Client: The target is the Co2+/Mg2+ efflux protein ApaG from a Marinimicrobia bacterium.

Target sequence: MKNNVIITVKSKYLADKSLPQKSYFLFSYKVNILNKRADSVRLISRYWNIIDGDGNNEDIYGPGVVGQQPWIKKNERFEYTSYCPLKTPIGKMGGAFQMTKDEIEFFDVPILHFELAANQELN

Starting antibody Fv: VH: EVQLQQSGPELVKPGASVKISCKASGYTSKIGFLNWVKQSHGKSLEWIGDISPGSGKASYNQKFKARATLTVDKSSSTAYMELRSLTSEDSAVYYCVKFGEYRKSGNYKDVWGTGTTVTVSS VL: DIVMTQSPASLAVSLGQRATISCRASKSVTWVGKNLLHWYQQKPGQPPKLLIYLASNLNSGVPVRFSGSGSGTDFTLNIHPVEEEDVATYYCQHRLYLTYTFGSGTKLEIK

Folding the sequences together gives this model.
């Protein structure tokens, strides 16, 4: 595969900041972007698709991530944490980053859907 | 609710500089990028650039890059735009704007500043 | 850069009739299947007000007589029925890449 920008995401349920009886389930997600290209790339825009446990769909579009449009050098990582509230204890997120090497031509880096899951008792 | 309050009207001479302010009430780093837009009388809107309030890093439209400087003061939640070497073509209303991150179910909407009229006269 | 062309530059429409405003982009403003094209209304002495986002979504508080359509490079704003308070200048805008470009505007008048 010739995918030279690697996105990994780790999610965590924040039980102490959630209100399950009010259908409020808060998750953090930590995004790590590793540039394995020979050139530097700049993150320009983000797209997120969020699907809750009831199948409700939400799309988010915006410039950058966490108020930044970083340049990421060869073999460099850029990491950030953000938050996702859901109305259900389970859901998923995925999307894409729009990136560029030269601010002239742009390309997408897909982010495969990952699960958001509150801890569940197996009793 | 975020509100953007801009400084008052400016009357300046050709060749001078102007620095206008945009103060956010309720502004947080979550708002994202703060933009500046020029509107000349009888003309369309032109994007000047944006700035990240968190990092202080700015991006510019090439038309304005040589003459414009965007800054933020995090302690006062105030952004500034300085425009140098003014000519009569710079007479306009200048807006600071937080463009919304569009969400189907969210409240992420555009927030436009009150506008600052700059008049350049000899 | 993506050039935004609006037509017509001005439009006179009778009350109760349909106004149709066109916006064309020199390159597609579609990203991940979404059109990053927005419509604004501006009345004299006021900042622009967002009407339509992502080509076809009505912003909160905007009357349903406003609608947007189109994809890729060709977009349309419709106002039906036209009312007295709709006298304004209308702008399209894209938000793709590092630059934000507005169309040249269309002035709507009642005839």
């Amino acid at each position: 595969m010739k995918n030279n920008v690697i996105i990994t995401v780790k999610s965590k349920y924040l039980a102490d900041k959630s209100l399950p009886q009010k259908s409020y389930f808060l998750f953090s997600y930590k995004v790590n972007i590793l540039n394995k290209r020979a050139d530097s790339v700049r993150l320009i825009s983000r797209y997120w698709n969020i699907i809750d446990g009831d199948g409700n769909n939400e799309d988010i579009y915006g410039p950058g991530v966490v108020g930044q449009q970083p340049w990421i050098k060869k073999n460099e990582r850029f990491e950030y944490t953000s938050y996702c509230p859901l109305k259900t204890p389970i859901g998923k997120m995925g999307g894409a980053f729009q990136m560029t090497k030269d601010e002239i031509e742009f390309f997408d880096v897909p982010i495969l859907h990952f699960e958001l899951a509150a801890n569940q008792e197996l009793n | 609710e975020v509100q953007l309050q801009q400084s008052g009207p400016e009357l300046v001479k050709p060749g001078a500089s102007v620095k206008i302010s945009c103060k956010a009430s309720g502004y947080t780093s979550k708002i994202g990028f703060l933009n500046w837009v020029k509107q000349s009388h009888g003309k369309s809107l032109e994007w000047i650039g944006d700035i990240s309030p968190g990092s202080g890093k700015a991006s510019y439209n090439q038309k304005f890059k040589a003459r414009a400087t965007l800054t933020v003061d995090k302690s006062s939640s105030t952004a500034y735009m300085e425009l140098r070497s003014l000519t009569s073509e710079d007479s306009a209303v200048y807006y600071c704007v937080k463009f919304g991150e569009y969400r189907k179910s969210g409240n992420y909407k555009d927030v436009w500043g009150t506008g600052t009229t700059v008049t350049v006269s000899s | 850069d993506i050039v935004m062309t609006q037509s017509p530059a001005s439009l006179a429409v009778s009350l109760g009739q349909r106004a149709t405003i066109s916006c064309r982009a020199s390159k597609s403003v579609t990203w991940v299947g979404k059109n990053l094209l927005h419509w604004y209304q501006q009345k004299p002495g006021q900042p622009p007000k967002l009407l339509i986002y992502l080509a076809s979504n009505l912003n909160s508080g905007v009357p349903v007589r406003f609608s947007g359509s189109g994809s890729g490079t060709d977009f349309t704003l419709n106002i039906h029925p036209v009312e007295e308070e709709d006298v304004a200048t209308y702008y399209c805008q894209h938000r793709l890449y590092l630059t934000y470009t507005f169309g040249s505007g269309t002035k709507l008048e009642i005839k």

Consultant: All structures and binding effects here are computed, and would need confirming by experiment.

Client: Numbering each chain sequentially, VH Lys104 in CDR-H3 only grazes the target's Asn57 and Asp59. How does K104T affect recognition?

Consultant: Predicted recognition improves, so this becomes the parent. Threonine lies lightly against the same residues and Glu58, while VL Leu36 gains contact with target Tyr61. A short, branched side chain may steady the loop, though such faint contacts leave the cause uncertain.

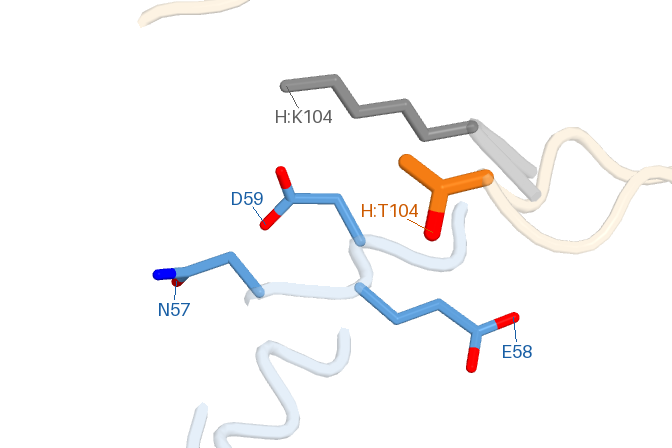
VH K104T beside target Asn57, Glu58 and Asp59, with the old side chain gray, the new one orange and the target blue. Throughout, dashed lines are the polar contacts of just the one model drawn; the text goes by what most predictions agree on, which may be fewer bonds.

Client: VL Lys34 in CDR-L1 forms a salt bridge with target Asp59 and rests on Tyr61. Does K34R bind worse than the parent?

Consultant: No, it is predicted to bind better, and is carried forward. Arginine keeps both interactions, and VL Val32 gains a backbone hydrogen bond to Tyr61. The flat, charged guanidinium group probably suits a spot between an acid and an aromatic ring.

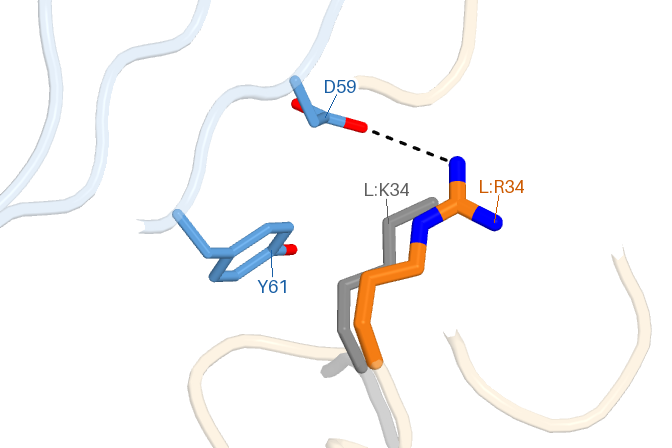
VL K34R with target Asp59 and Tyr61.

Client: VL Tyr100 in CDR-L3 just brushes target Pro63. Would Y100W strengthen or weaken binding?

Consultant: It is predicted to weaken it, so tyrosine stays. Tryptophan finds no stable contact with the target, and VL Val32 loses its hydrogen bond to Tyr61. The larger ring may unsettle the neighbouring loops.

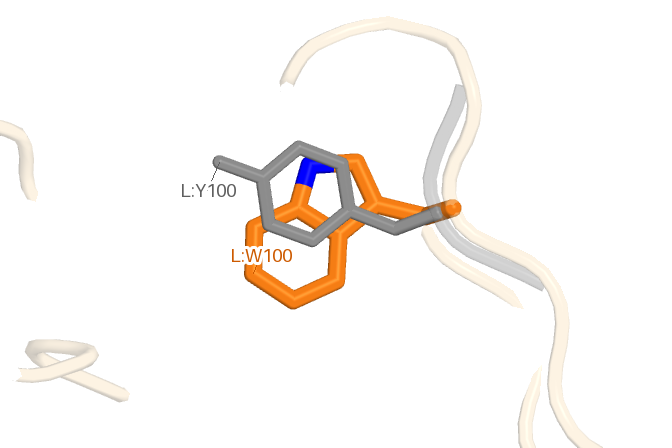
VL Y100W, with the old binder overlaid on the new pose and no target residue near enough to draw.

Client: VL Leu36 in CDR-L1 leans on target Tyr61. Does L36F make the binder stick better?

Consultant: Yes, modelled binding improves, and the swap joins the parent. Phenylalanine still meets Tyr61, and VH Tyr102 now lies against that ring too, though VL Leu54 lets go. VH Glu101 shifts from target Ile60 to Gly62 and Pro63. An aromatic side chain seems to fit better around Tyr61.

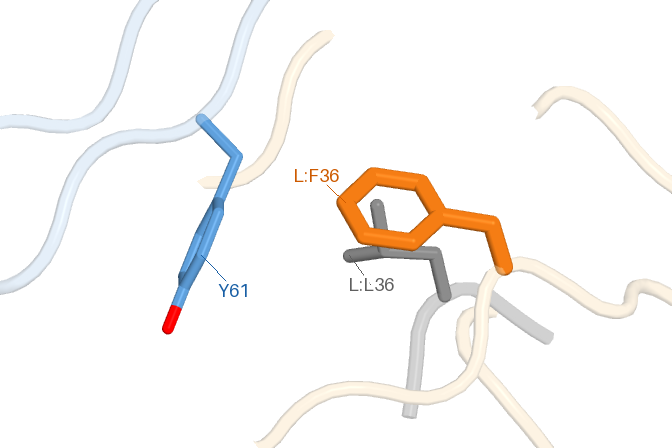
VL L36F with target Tyr61.

Client: VH Phe33 in CDR-H1 covers target Pro63, Gly67, Gln68 and Gln69. What does F33V do to binding?

Consultant: Decline, and the predicted drop is large. Valine reaches only Gln69, and VH Glu101 also comes away from Pro63. It seems to take a broad ring to span this stretch of the target, so Phe33 stays.

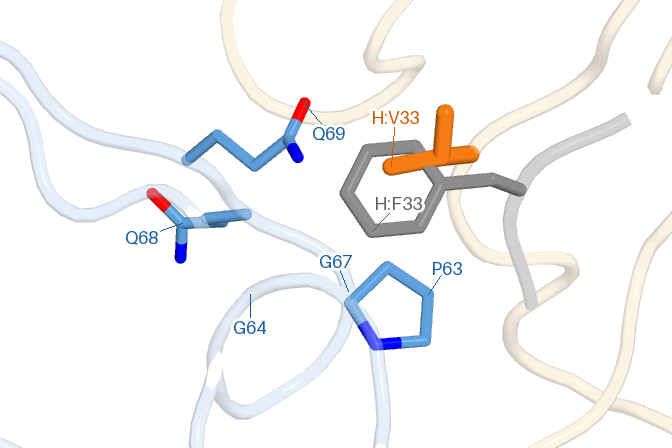
VH F33V with target Pro63, Gly64, Gly67, Gln68 and Gln69.

Client: VL Arg34 pairs with target Asp59 and lies against Tyr61. How would you characterise the impact of R34L on the bound state?

Consultant: It is strongly destabilised in the prediction, and arginine is retained. Leucine holds neither partner, and VL Val32 loses its hydrogen bond to Tyr61. Since lysine and arginine both make these contacts, the position appears to need length and positive charge.

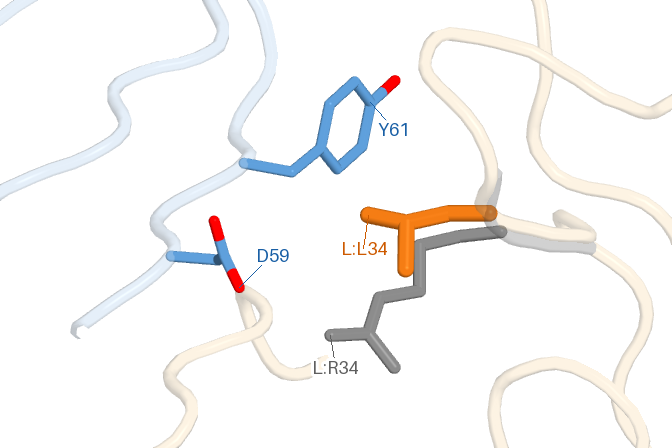
VL R34L with target Asp59 and Tyr61.

Client: VH Phe99 in CDR-H3 has no lasting contact with the target. What does F99Y do for recognition?

Consultant: Computed recognition improves, making this the new parent. Tyrosine has no steady hold on the target either, so the contacts don't explain the gain. Its hydroxyl might support the loop from within the antibody.

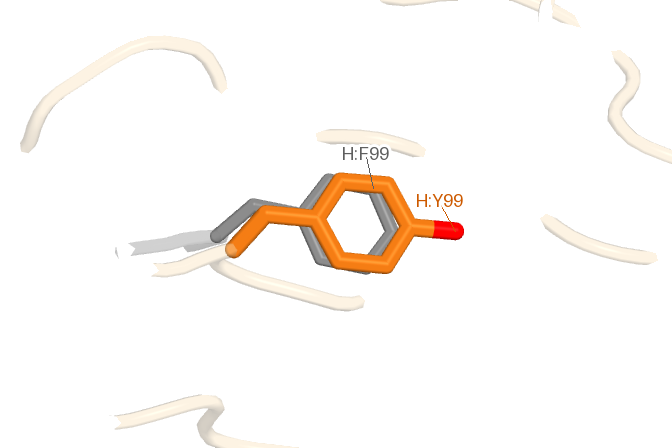
VH F99Y, with no target residue near enough to draw.

Client: VL Leu98 in CDR-L3 nestles against target Ile44, Glu103 and Phe106. Is L98Y a poorer binder than the parent?

Consultant: Yes, it is predicted to be much poorer, and is dropped. Tyrosine keeps Glu103 and reaches Arg42, but gives up Ile44 and Phe106. The long, rigid ring probably cannot settle against the hydrophobic patch that leucine fits.

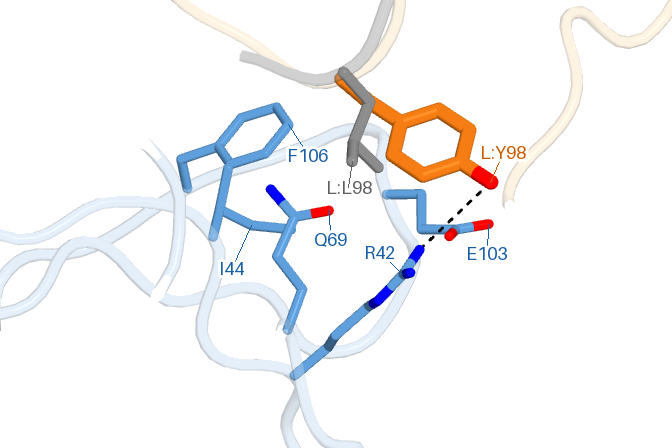
VL L98Y with target Arg42, Ile44, Gln69, Glu103 and Phe106.

Client: VH Arg103 in CDR-H3 makes a salt bridge with target Glu58 and rests on Ile60. Should R103Y strengthen or weaken binding?

Consultant: The prediction is weaker binding, so the parent stands. Tyrosine preserves the Ile60 contact but cannot supply the salt bridge. VL Arg34 gains a hydrogen bond to Tyr61, which apparently does not make up for the lost charge pair.

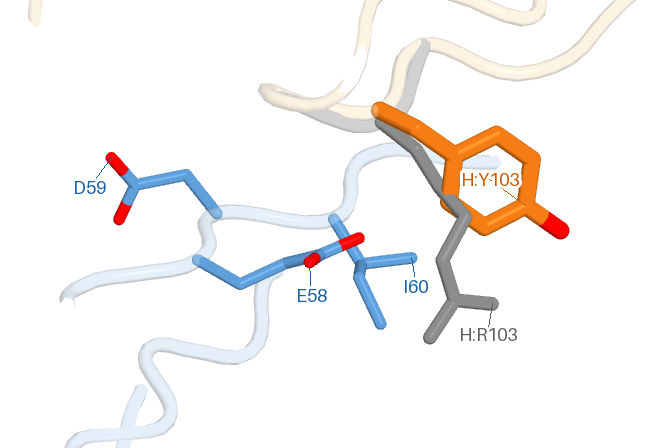
VH R103Y with target Glu58, Asp59 and Ile60.

Client: Back to VL Leu98, against target Ile44, Glu103 and Phe106. Does L98P help the binder stick?

Consultant: No, predicted binding is far worse, and leucine remains. Proline touches only Ile44 and may also constrain the loop's backbone. Both proline and tyrosine lose Phe106, which suggests that leucine's value lies in bridging Ile44 and Phe106.

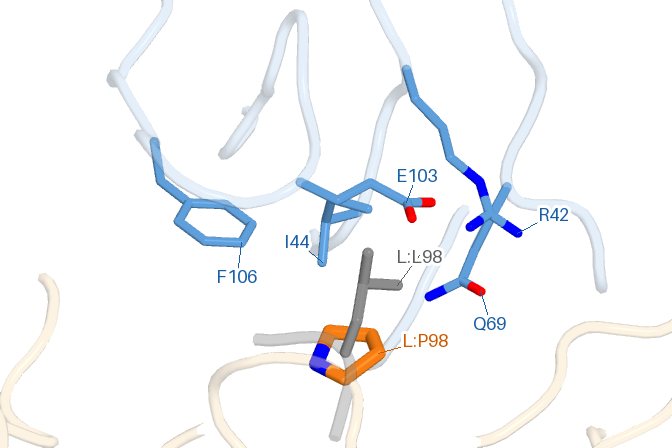
VL L98P with target Arg42, Ile44, Gln69, Glu103 and Phe106.

Client: VL Val32 in CDR-L1 touches target Tyr47 and Tyr61, and its backbone hydrogen-bonds to Tyr61. Briefly, what is the binding consequence of V32M?

Consultant: Essentially none is predicted, so the parent keeps valine. Methionine preserves those interactions and extends to Ala96 and Asp108. The added contact may be offset by the cost of ordering a flexible side chain.

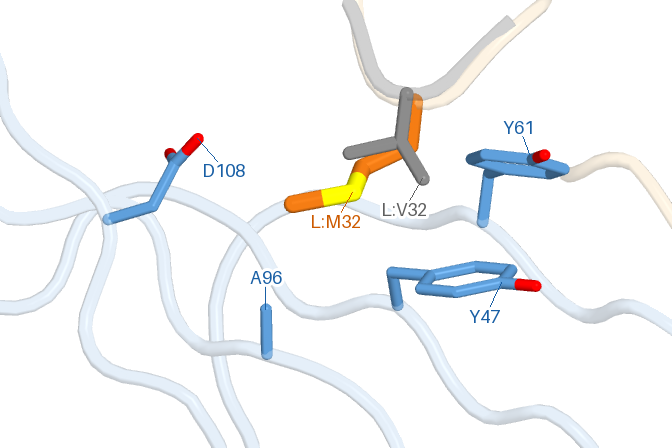
VL V32M with target Tyr47, Tyr61, Ala96 and Asp108.

Client: VH Phe33 lies across target Pro63 and Gly67 to Gln69. What is the impact of F33Y on the bound state?

Consultant: The modelled complex is destabilised, and the swap is not kept. Tyrosine holds Pro63 and Gly67 and hydrogen-bonds to the Gln68 backbone, but loses Gln69. VH Ser59 loses its hydrogen bond to target Arg42, and VH Glu101 leaves Gly62 and Pro63. Accommodating the hydroxyl probably shifts the fit, although the ring preserves more than valine does.

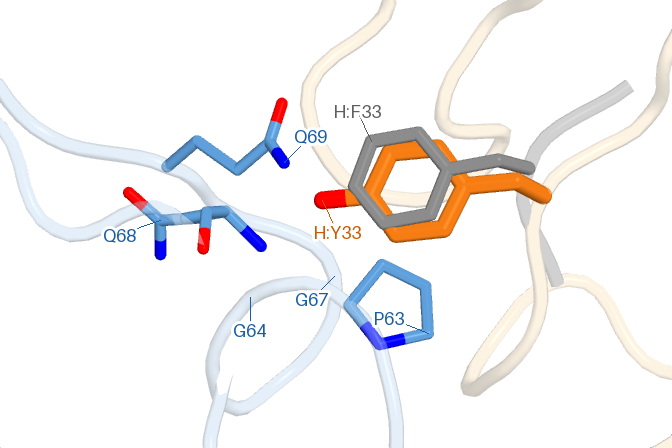
VH F33Y with target Pro63, Gly64, Gly67, Gln68 and Gln69.

Client: VL Phe36 sits against target Tyr61. Could you help me understand the effect of F36W on recognition?

Consultant: Predicted recognition suffers badly, so phenylalanine stays. Tryptophan still touches Tyr61, and VL Arg34 gains a hydrogen bond to it, so the contacts don't account for the drop. Perhaps the space suits something a little larger than leucine but cannot comfortably take a double ring.

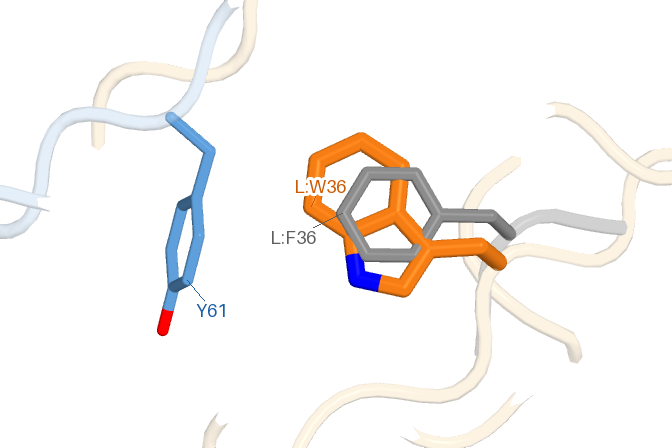
VL F36W with target Tyr61.

Client: VH Arg103 engages target Glu58 and Ile60. Is R103N worse at binding than the parent?

Consultant: Yes, it is computed to be worse, and is set aside. Asparagine merely skims Glu58 and Asp59. VH Glu101 also loses Gly62 and Pro63, and VH Thr104 loses Glu58. A short, neutral side chain seems unable to anchor this loop.

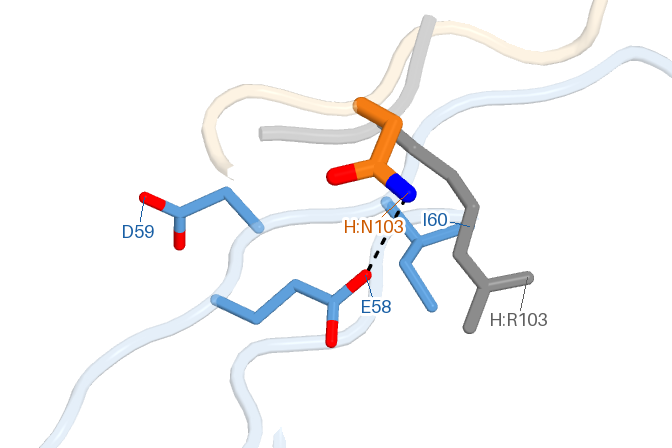
VH R103N with target Glu58, Asp59 and Ile60.

Client: And R103I, at that same VH arginine pairing with target Glu58 and touching Ile60: stronger or weaker binding?

Consultant: Weaker, by prediction, so arginine is kept. Isoleucine contacts Glu58 without a salt bridge and no longer meets Ile60, while VL Val32 loses its hydrogen bond to Tyr61. Aromatic, polar and aliphatic replacements all fall short, which points to the positive charge as what matters.

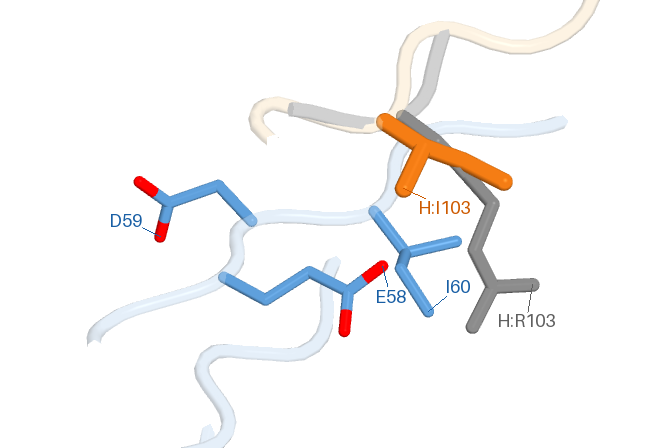
VH R103I with target Glu58, Asp59 and Ile60.

Client: Which design comes out best overall?

Consultant: The one combining VH K104T and F99Y with VL K34R and L36F. It is predicted to bind far better than the start, with a confidently modelled interface.

Its sequence is: VH: EVQLQQSGPELVKPGASVKISCKASGYTSKIGFLNWVKQSHGKSLEWIGDISPGSGKASYNQKFKARATLTVDKSSSTAYMELRSLTSEDSAVYYCVKYGEYRTSGNYKDVWGTGTTVTVSS VL: DIVMTQSPASLAVSLGQRATISCRASKSVTWVGRNFLHWYQQKPGQPPKLLIYLASNLNSGVPVRFSGSGSGTDFTLNIHPVEEEDVATYYCQHRLYLTYTFGSGTKLEIK

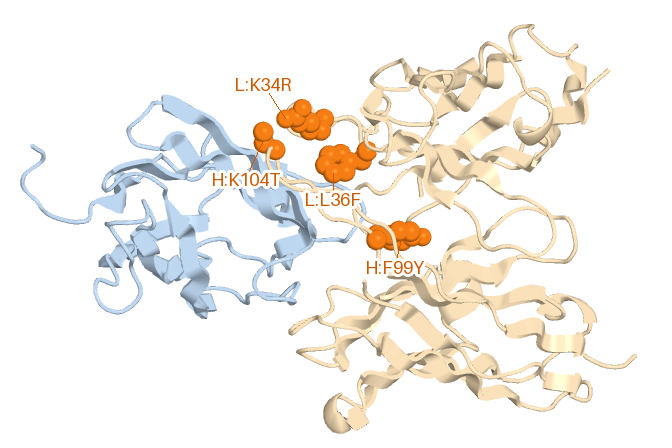
The whole final complex, with the target pale blue, the binder pale orange and the side chains that differ from the start as orange spheres.

Client: So what does this target want from a binder?

Consultant: The predictions favor a close fit along the target strand from Glu58 to Pro63. Its acids call for long, positive side chains: VH Arg103 for Glu58 and VL Arg34 for Asp59. Threonine suits VH 104, which in the final model hydrogen-bonds to the Asp59 backbone. Target Tyr61 is a hub, surrounded by VH Tyr102 and VL Trp31, Val32, Arg34 and Phe36.

Elsewhere, the models prefer phenylalanine at VH 33 across target Pro63 and Gly67 to Gln69, and leucine at VL 98 between target Ile44 and Phe106. Tyrosine is favored at VH 99 without steady target contact, and VL 32 tolerates methionine. VH Glu101 pairing with target Arg46 and VL Trp31 bonding to target Asp108 also feature, though neither is varied here.

The predictions argue against removing either arginine's charge, shrinking VH Phe33 or giving it a hydroxyl, putting tyrosine or proline at VL 98, and placing tryptophan at VL 36 or 100.